Minibinder substitutions against ribonuclease P protein component 2

Target, ribonuclease P protein component 2 from Candidatus Bathyarchaeota archaeon: MPERLRRRYLAIKLETEETFEKRKIINAIWDSIYQLFGEYGASKTGLSMIEHKEEKLLILRCHHKAVDMVRAAIAFITKIEDKPIAMHVIAVSGTIKALRRKITLTKGT

Starting minibinder, 65 residues: QELSEEEKEIAEEIVRFVVSVIRKNMGEDQAEEALERIIKRLKSSEYRGPIGEKKADLIEEELEQ

This is the structural model for those sequences.
């Protein structure tokens, strides 16, 4: 089986005093991707949101070759609707199971 | 517009990473145009802030090299 389109999962920790709906968060991520890489570049990411837990943790999925584009876009976000936010990629993995294990290990910091 | 030293270091790392990813994914002329647009957006009244202005300055430095 070809390995051309493998998936990667990213765990994103949100640091903000605000509560944002998941739709606004994912829209900000897409807007950043479009800003940095254009529509064509964005279409190559295969980005989707898998999970939004406790308003502080997102799990995203994208193509393995798009991980750096997604990390760059997330790092570049400083606000949503004029309210400050920081987003940190705290883990990247090829499976959700491995991702959750990594998330548990980083909670102690 | 006063950023802590940690915030400045983080902005520098972010810009370096973002510029490298853009250049990797685009041709030279297209990357330059993208960086110019990003600078303009970071400086716009809608998105202006001390961190955004620092990022814009850093990107301008990258273009001048």

The site was a largely helical surface of the target, with a nonpolar patch (L36, F37, M69, A72, A75 and F76) bordered by charged residues such as D31, D68 and K79. Helix 1 of the starting binder covered the patch with I14, F17, V18, V21, I22, N25 and M26. Helix 2 contributed I38, R41 and L42, the following loop E46, and helix 3 K55. All structures and binding effects described here, however plausible, were computed rather than measured.

1. In the V18L+N25D mutant, predicted recognition of the target was far poorer than in the starting design. Binder V18 had sat among target L36, A72 and F76, and N25 against target M69. The mutant could not be placed reliably. Leucine may have crowded the patch, or aspartate may have been repelled by target D68, but the two effects were not separated.

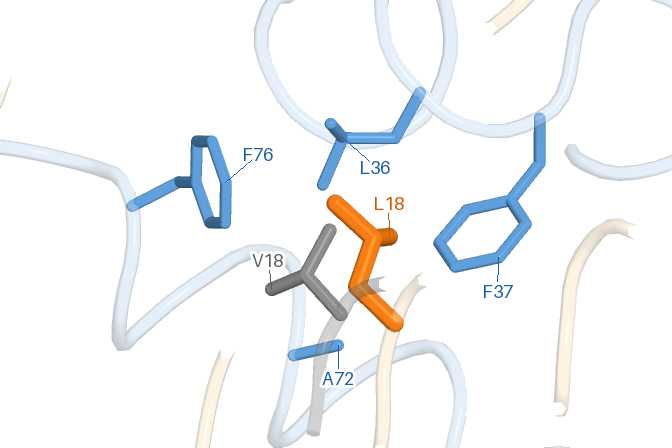
Binder substitution V18L, with the old side chain in gray, the new one in orange, and target L36, F37, A72 and F76 in blue. Dashes in these pictures mark polar contacts in a single prediction; some don't hold up in repeat predictions, and the text doesn't count them.

2. The F17M mutant was predicted to bind far less tightly than the current lead, still the starting design. The binder's F17 ring had rested against target R71 and A72, and no dependable complex emerged with methionine. A flexible nonpolar chain was apparently a poor replacement for a broad, rigid ring.

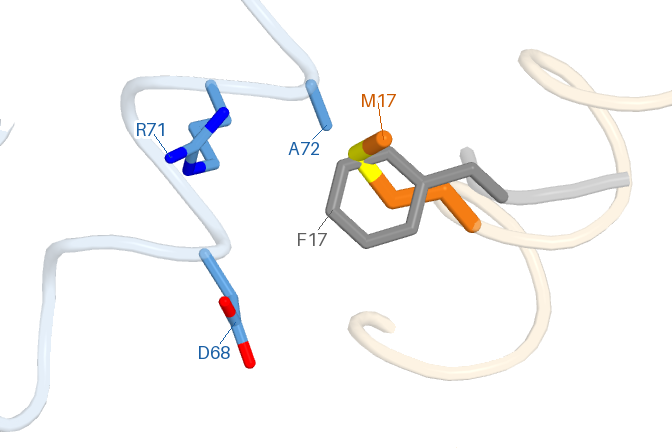
Binder F17M beside target D68, R71 and A72.

3. Our calculations indicated that I14H+F17A strongly disfavored complex formation. Binder I14 had covered target A75 and F76, one helical turn from F17. The mutant's position was uncertain, but making one nonpolar contact polar while truncating its neighbor plausibly undermined this stretch of helix 1.

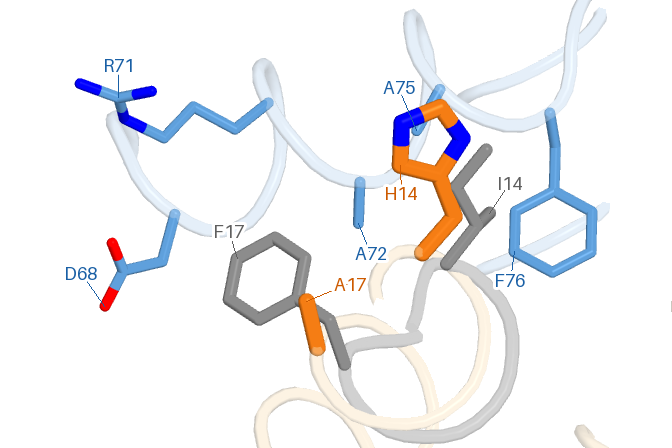
Binder I14H+F17A with target D68, R71, A72, A75 and F76.

4. Computed against the current lead, I14F+M26L+Y47E was strongly negative for binding. Binder I14 had met target A75 and F76, M26 had met target F37, and Y47 had only grazed target K79. A ring at binder position 14 may have been too bulky, though without a reliable structure no single substitution could be blamed.

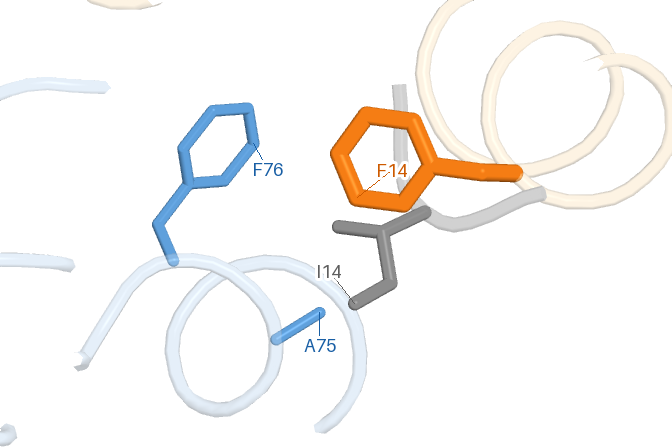
Binder I14F next to target A75 and F76.

5. With I22F, predicted binding weakened sharply. Binder I22, on helix 1, had leaned against target F37, and the mutant found no convincing orientation. Since both side chains are nonpolar, the ring's size or shape was the likely problem.

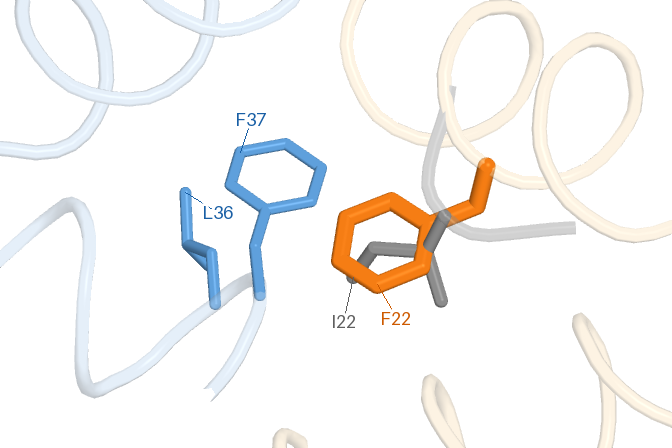
Binder I22F near target L36 and F37.

6. In the F17A mutant, modelled recognition was far poorer. Alanine removed the ring that had covered target R71 and A72, and no trustworthy complex remained. This substitution alone was therefore enough for a large loss, leaving the effect of I14H in mutant 3 unknown.

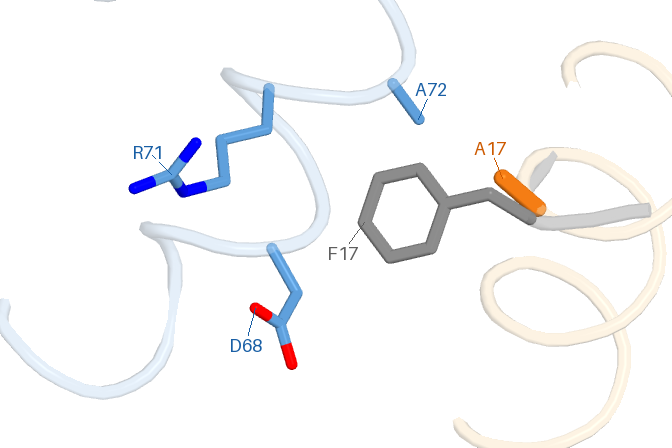
Binder F17A with target D68, R71 and A72.

7. The R41L mutant was expected to bind about as tightly as the current lead and was not kept. On helix 2, leucine preserved the contact with target Q35 but gave up arginine's salt bridge to target D31. Binder K55 also lost its hydrogen bond to the target F76 backbone. Neither polar link seemed essential here, perhaps because water competes for such groups.

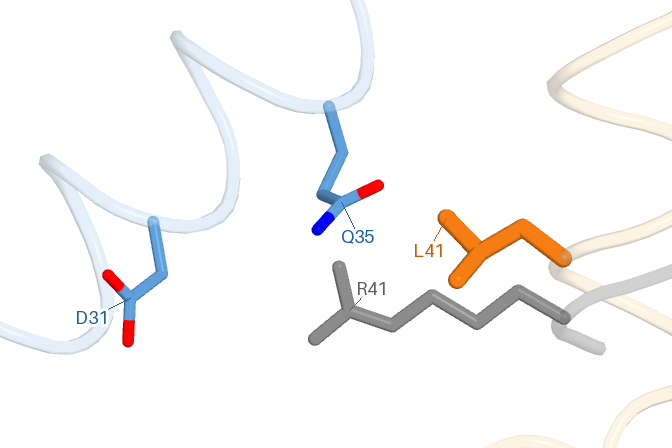
Binder R41L beside target D31 and Q35.

8. Calculations indicated that F17R+Y47V strongly disfavored the complex. Binder F17 had lain against target R71 and A72, while Y47 had brushed target K79. The new contacts could not be established, but arginine both removed the ring and may have been repelled by target R71.

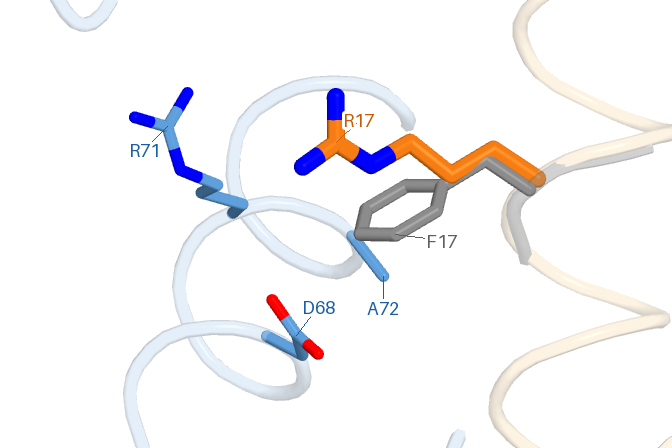
Binder F17R near target D68, R71 and A72.

9. The computed outcome of Y47N was positive for binding, and this mutant became the current lead. In the binder's loop, asparagine made only marginal contact with target K79, just as tyrosine had. The contacts did not explain the gain.

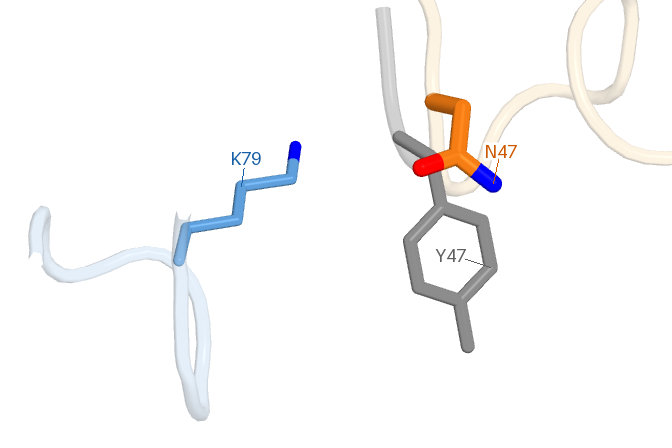
Binder Y47N next to target K79.

10. With A34S, predicted binding held steady, so the Y47N lead stayed. Alanine on helix 2 had scarcely reached target L36, whereas serine hydrogen-bonded to that residue's backbone. The new bond may only have repaid the cost of stripping water from the hydroxyl.

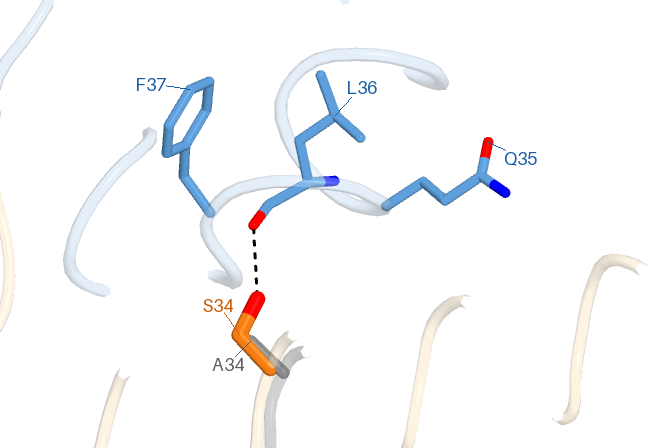
Binder A34S with target Q35, L36 and F37.

11. In the I22V+K24E+I38Y mutant, predicted recognition was far poorer. In the lead, binder I22 touched target L36 and F37, K24 formed a salt bridge with target D68, and I38 nestled among target Q35, L36 and F76. No reliable arrangement was found for the mutant. Reduced packing from valine, charge repulsion from glutamate and crowding from tyrosine were all possible causes.

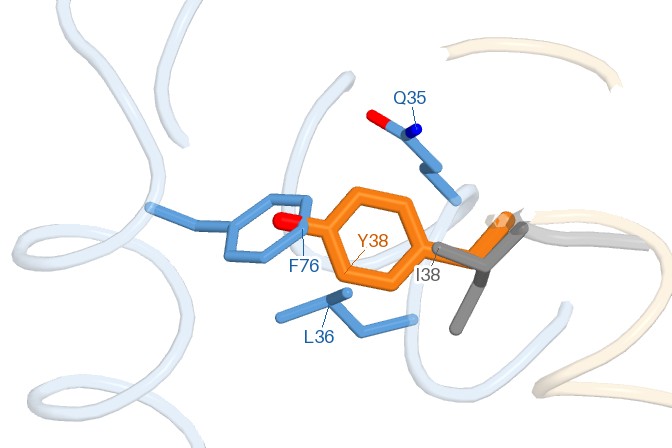
Binder I38Y, laid onto the earlier design's pose, with target Q35, L36 and F76.

12. F17M, now made on the Y47N background, was predicted to bind far less tightly than the current lead. This time the complex could be interpreted: methionine retained the contact with target A72 but lost that with target R71. This suggested that the ring mattered because it spanned both residues.

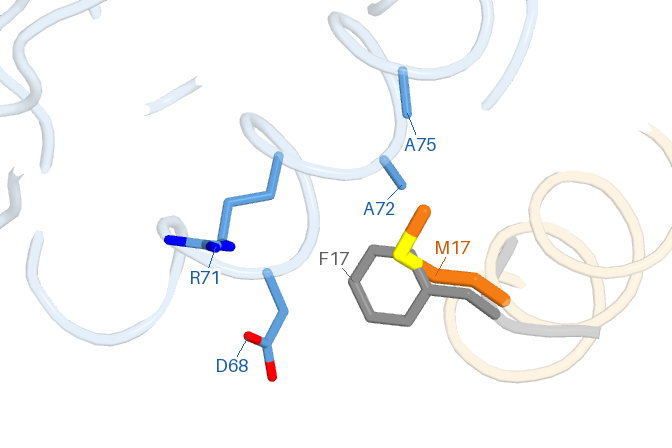
Binder F17M among target D68, R71, A72 and A75.

13. Our calculations indicated that I10R+I51M strongly favored complex formation, and both joined Y47N in the current lead. Neither isoleucine had made lasting contact with the target. On helix 1, R10 reached target T78 and A86 and hydrogen-bonded to the target I85 backbone. On helix 3, M51 settled against target T78, to which binder K55 gained a hydrogen bond. The longer side chains probably helped by widening the interface, although neither was tested alone.

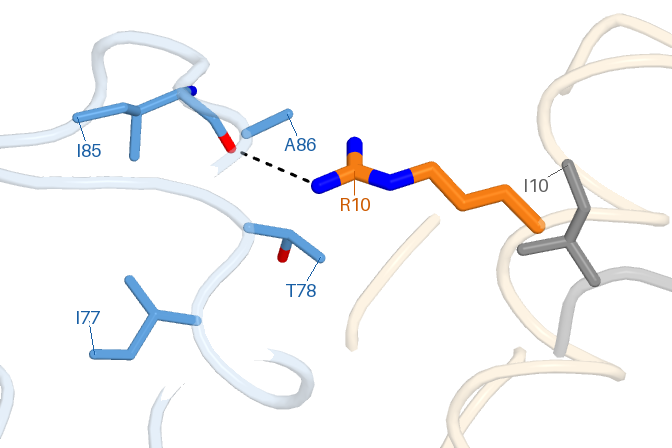
Binder I10R with target I77, T78, I85 and A86.

14. Computed against the current lead, N25H+Q30G+S45D was positive for binding, and all three were carried forward. Binder H25 kept asparagine's contact with target M69 and added packing and a hydrogen bond with target D68. Binder position 45, previously unengaged, formed a salt bridge to target K79, while position 30 still made no steady contact. Binder N47 gained a hydrogen bond to target D82, but R10 lost its contacts with target T78, I85 and A86. The new polar pairings may together have outweighed that loss.

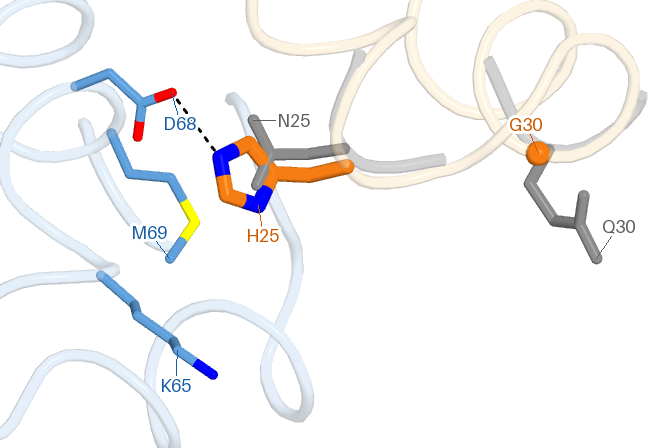
Binder N25H+Q30G, shown with target K65, D68 and M69.

15. With R37E, modelled binding weakened. Binder R37, on helix 2, had hydrogen-bonded to the target Q35 backbone, whereas glutamate made no lasting contact. The salt bridges from binder R41 and D45 to target D31 and K79 also disappeared, and binder N47 traded its bond with target D82 for a backbone hydrogen bond with target K79. The charge reversal seemed to unsettle polar contacts well beyond its own position.

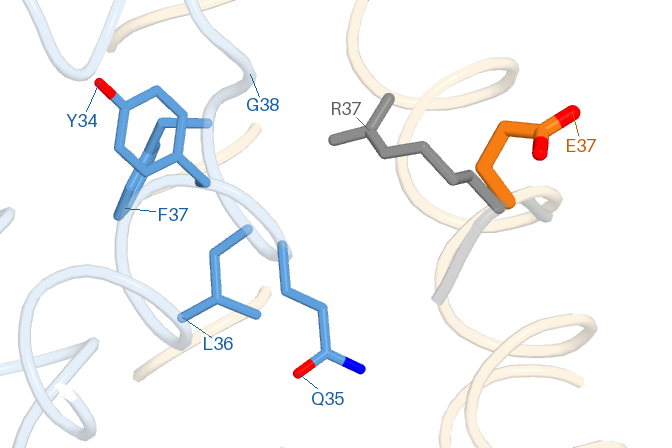
Binder R37E beside target Y34, Q35, L36, F37 and G38.

16. In the V21H+I38F+R48K mutant, computed recognition was far poorer. Binder V21 had fitted among target F37, D68, M69 and A72, and I38 against target Q35, L36 and F76, while R48 only skimmed target K79. The mutant had no credible placement, plausibly because rings did not fit where compact, branched side chains had been.

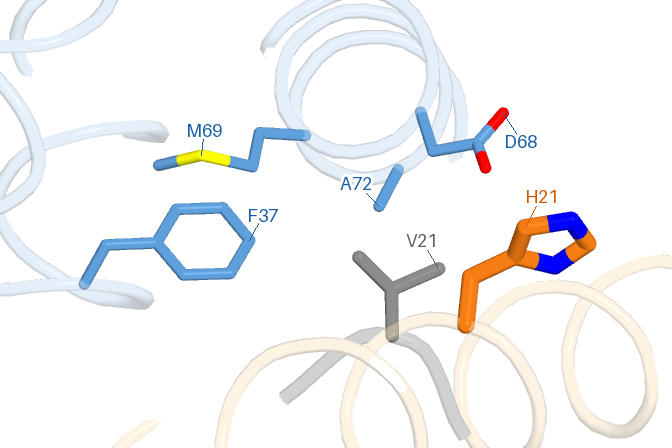
Binder V21H among target F37, D68, M69 and A72.

17. The A34H+I38V+L42R mutant was predicted to bind far less tightly than the current lead. Binder H34, like alanine, made only glancing contact, and V38 kept target L36 and F76 but lost Q35. Binder R42 pressed against target F76, which leucine had only brushed in the lead. Binder R37 and N47 lost their hydrogen bonds, and K55 switched its backbone partner from target F76 to A75. Thinner packing and a charge beside the nonpolar patch may both have contributed.

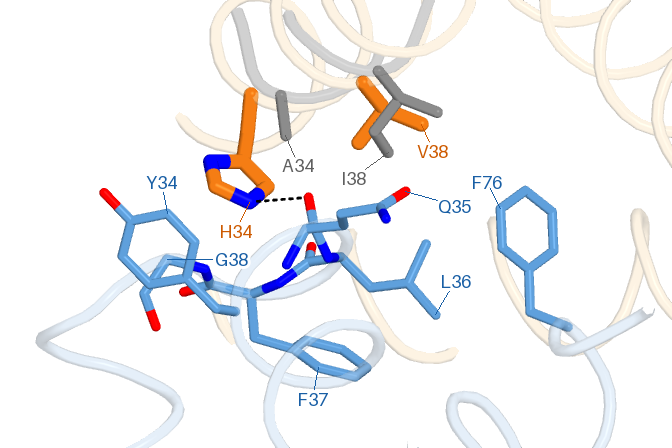
Binder A34H+I38V with target Y34, Q35, L36, F37, G38 and F76.

18. Calculations indicated that H25F+I59L was about neutral toward complex formation, and the lead was unchanged. Binder F25 kept target M69 but lost histidine's contacts with target D68, while L59 met target F76 as isoleucine had. Binder R10 regained target I85 and A86, and binder V21 lost target M69. These gains and losses may have cancelled out.

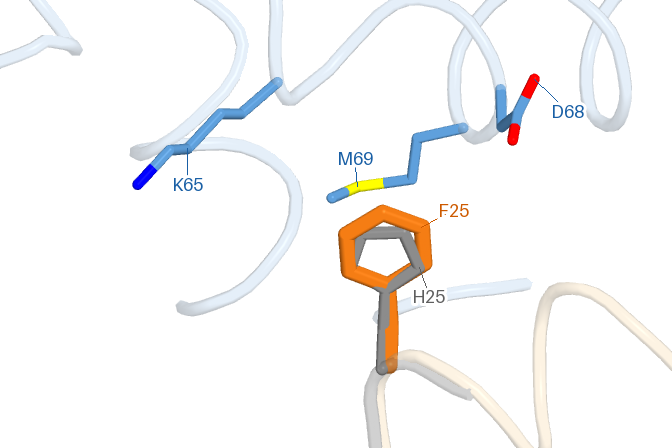
Binder H25F near target K65, D68 and M69.

The best design overall was mutant 14, carrying I10R+N25H+Q30G+S45D+Y47N+I51M. It was predicted to bind far better than the start, with a confidently modelled interface.

Final sequence: QELSEEEKERAEEIVRFVVSVIRKHMGEDGAEEALERIIKRLKSDENRGPMGEKKADLIEEELEQ

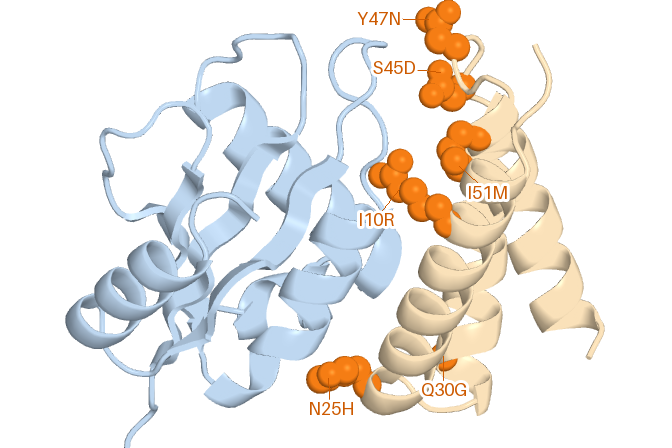
The whole final complex, with the target in pale blue, the binder in pale orange, and side chains that differ from the start as orange spheres.

For this target, the predictions favored keeping a closely fitted nonpolar core: binder I14, V18, V21, I22, M26 and I38 over the target patch around L36, F37, A72 and F76, with binder F17 spanning target R71 and A72. The clearest evidence was for phenylalanine at binder position 17 and against it at 22. Support for the other core residues came only from combined substitutions.

Predicted gains came at the margins, from binder N47, from long side chains at 10 and 51 taken together, and from the group that placed binder H25 by target D68 and binder D45 by target K79. The models also preferred arginine to glutamate at binder position 37, and tolerated A34S, R41L and H25F+I59L. They argued against shrinking the core side chains, replacing compact ones with rings, or introducing polar and charged groups among them.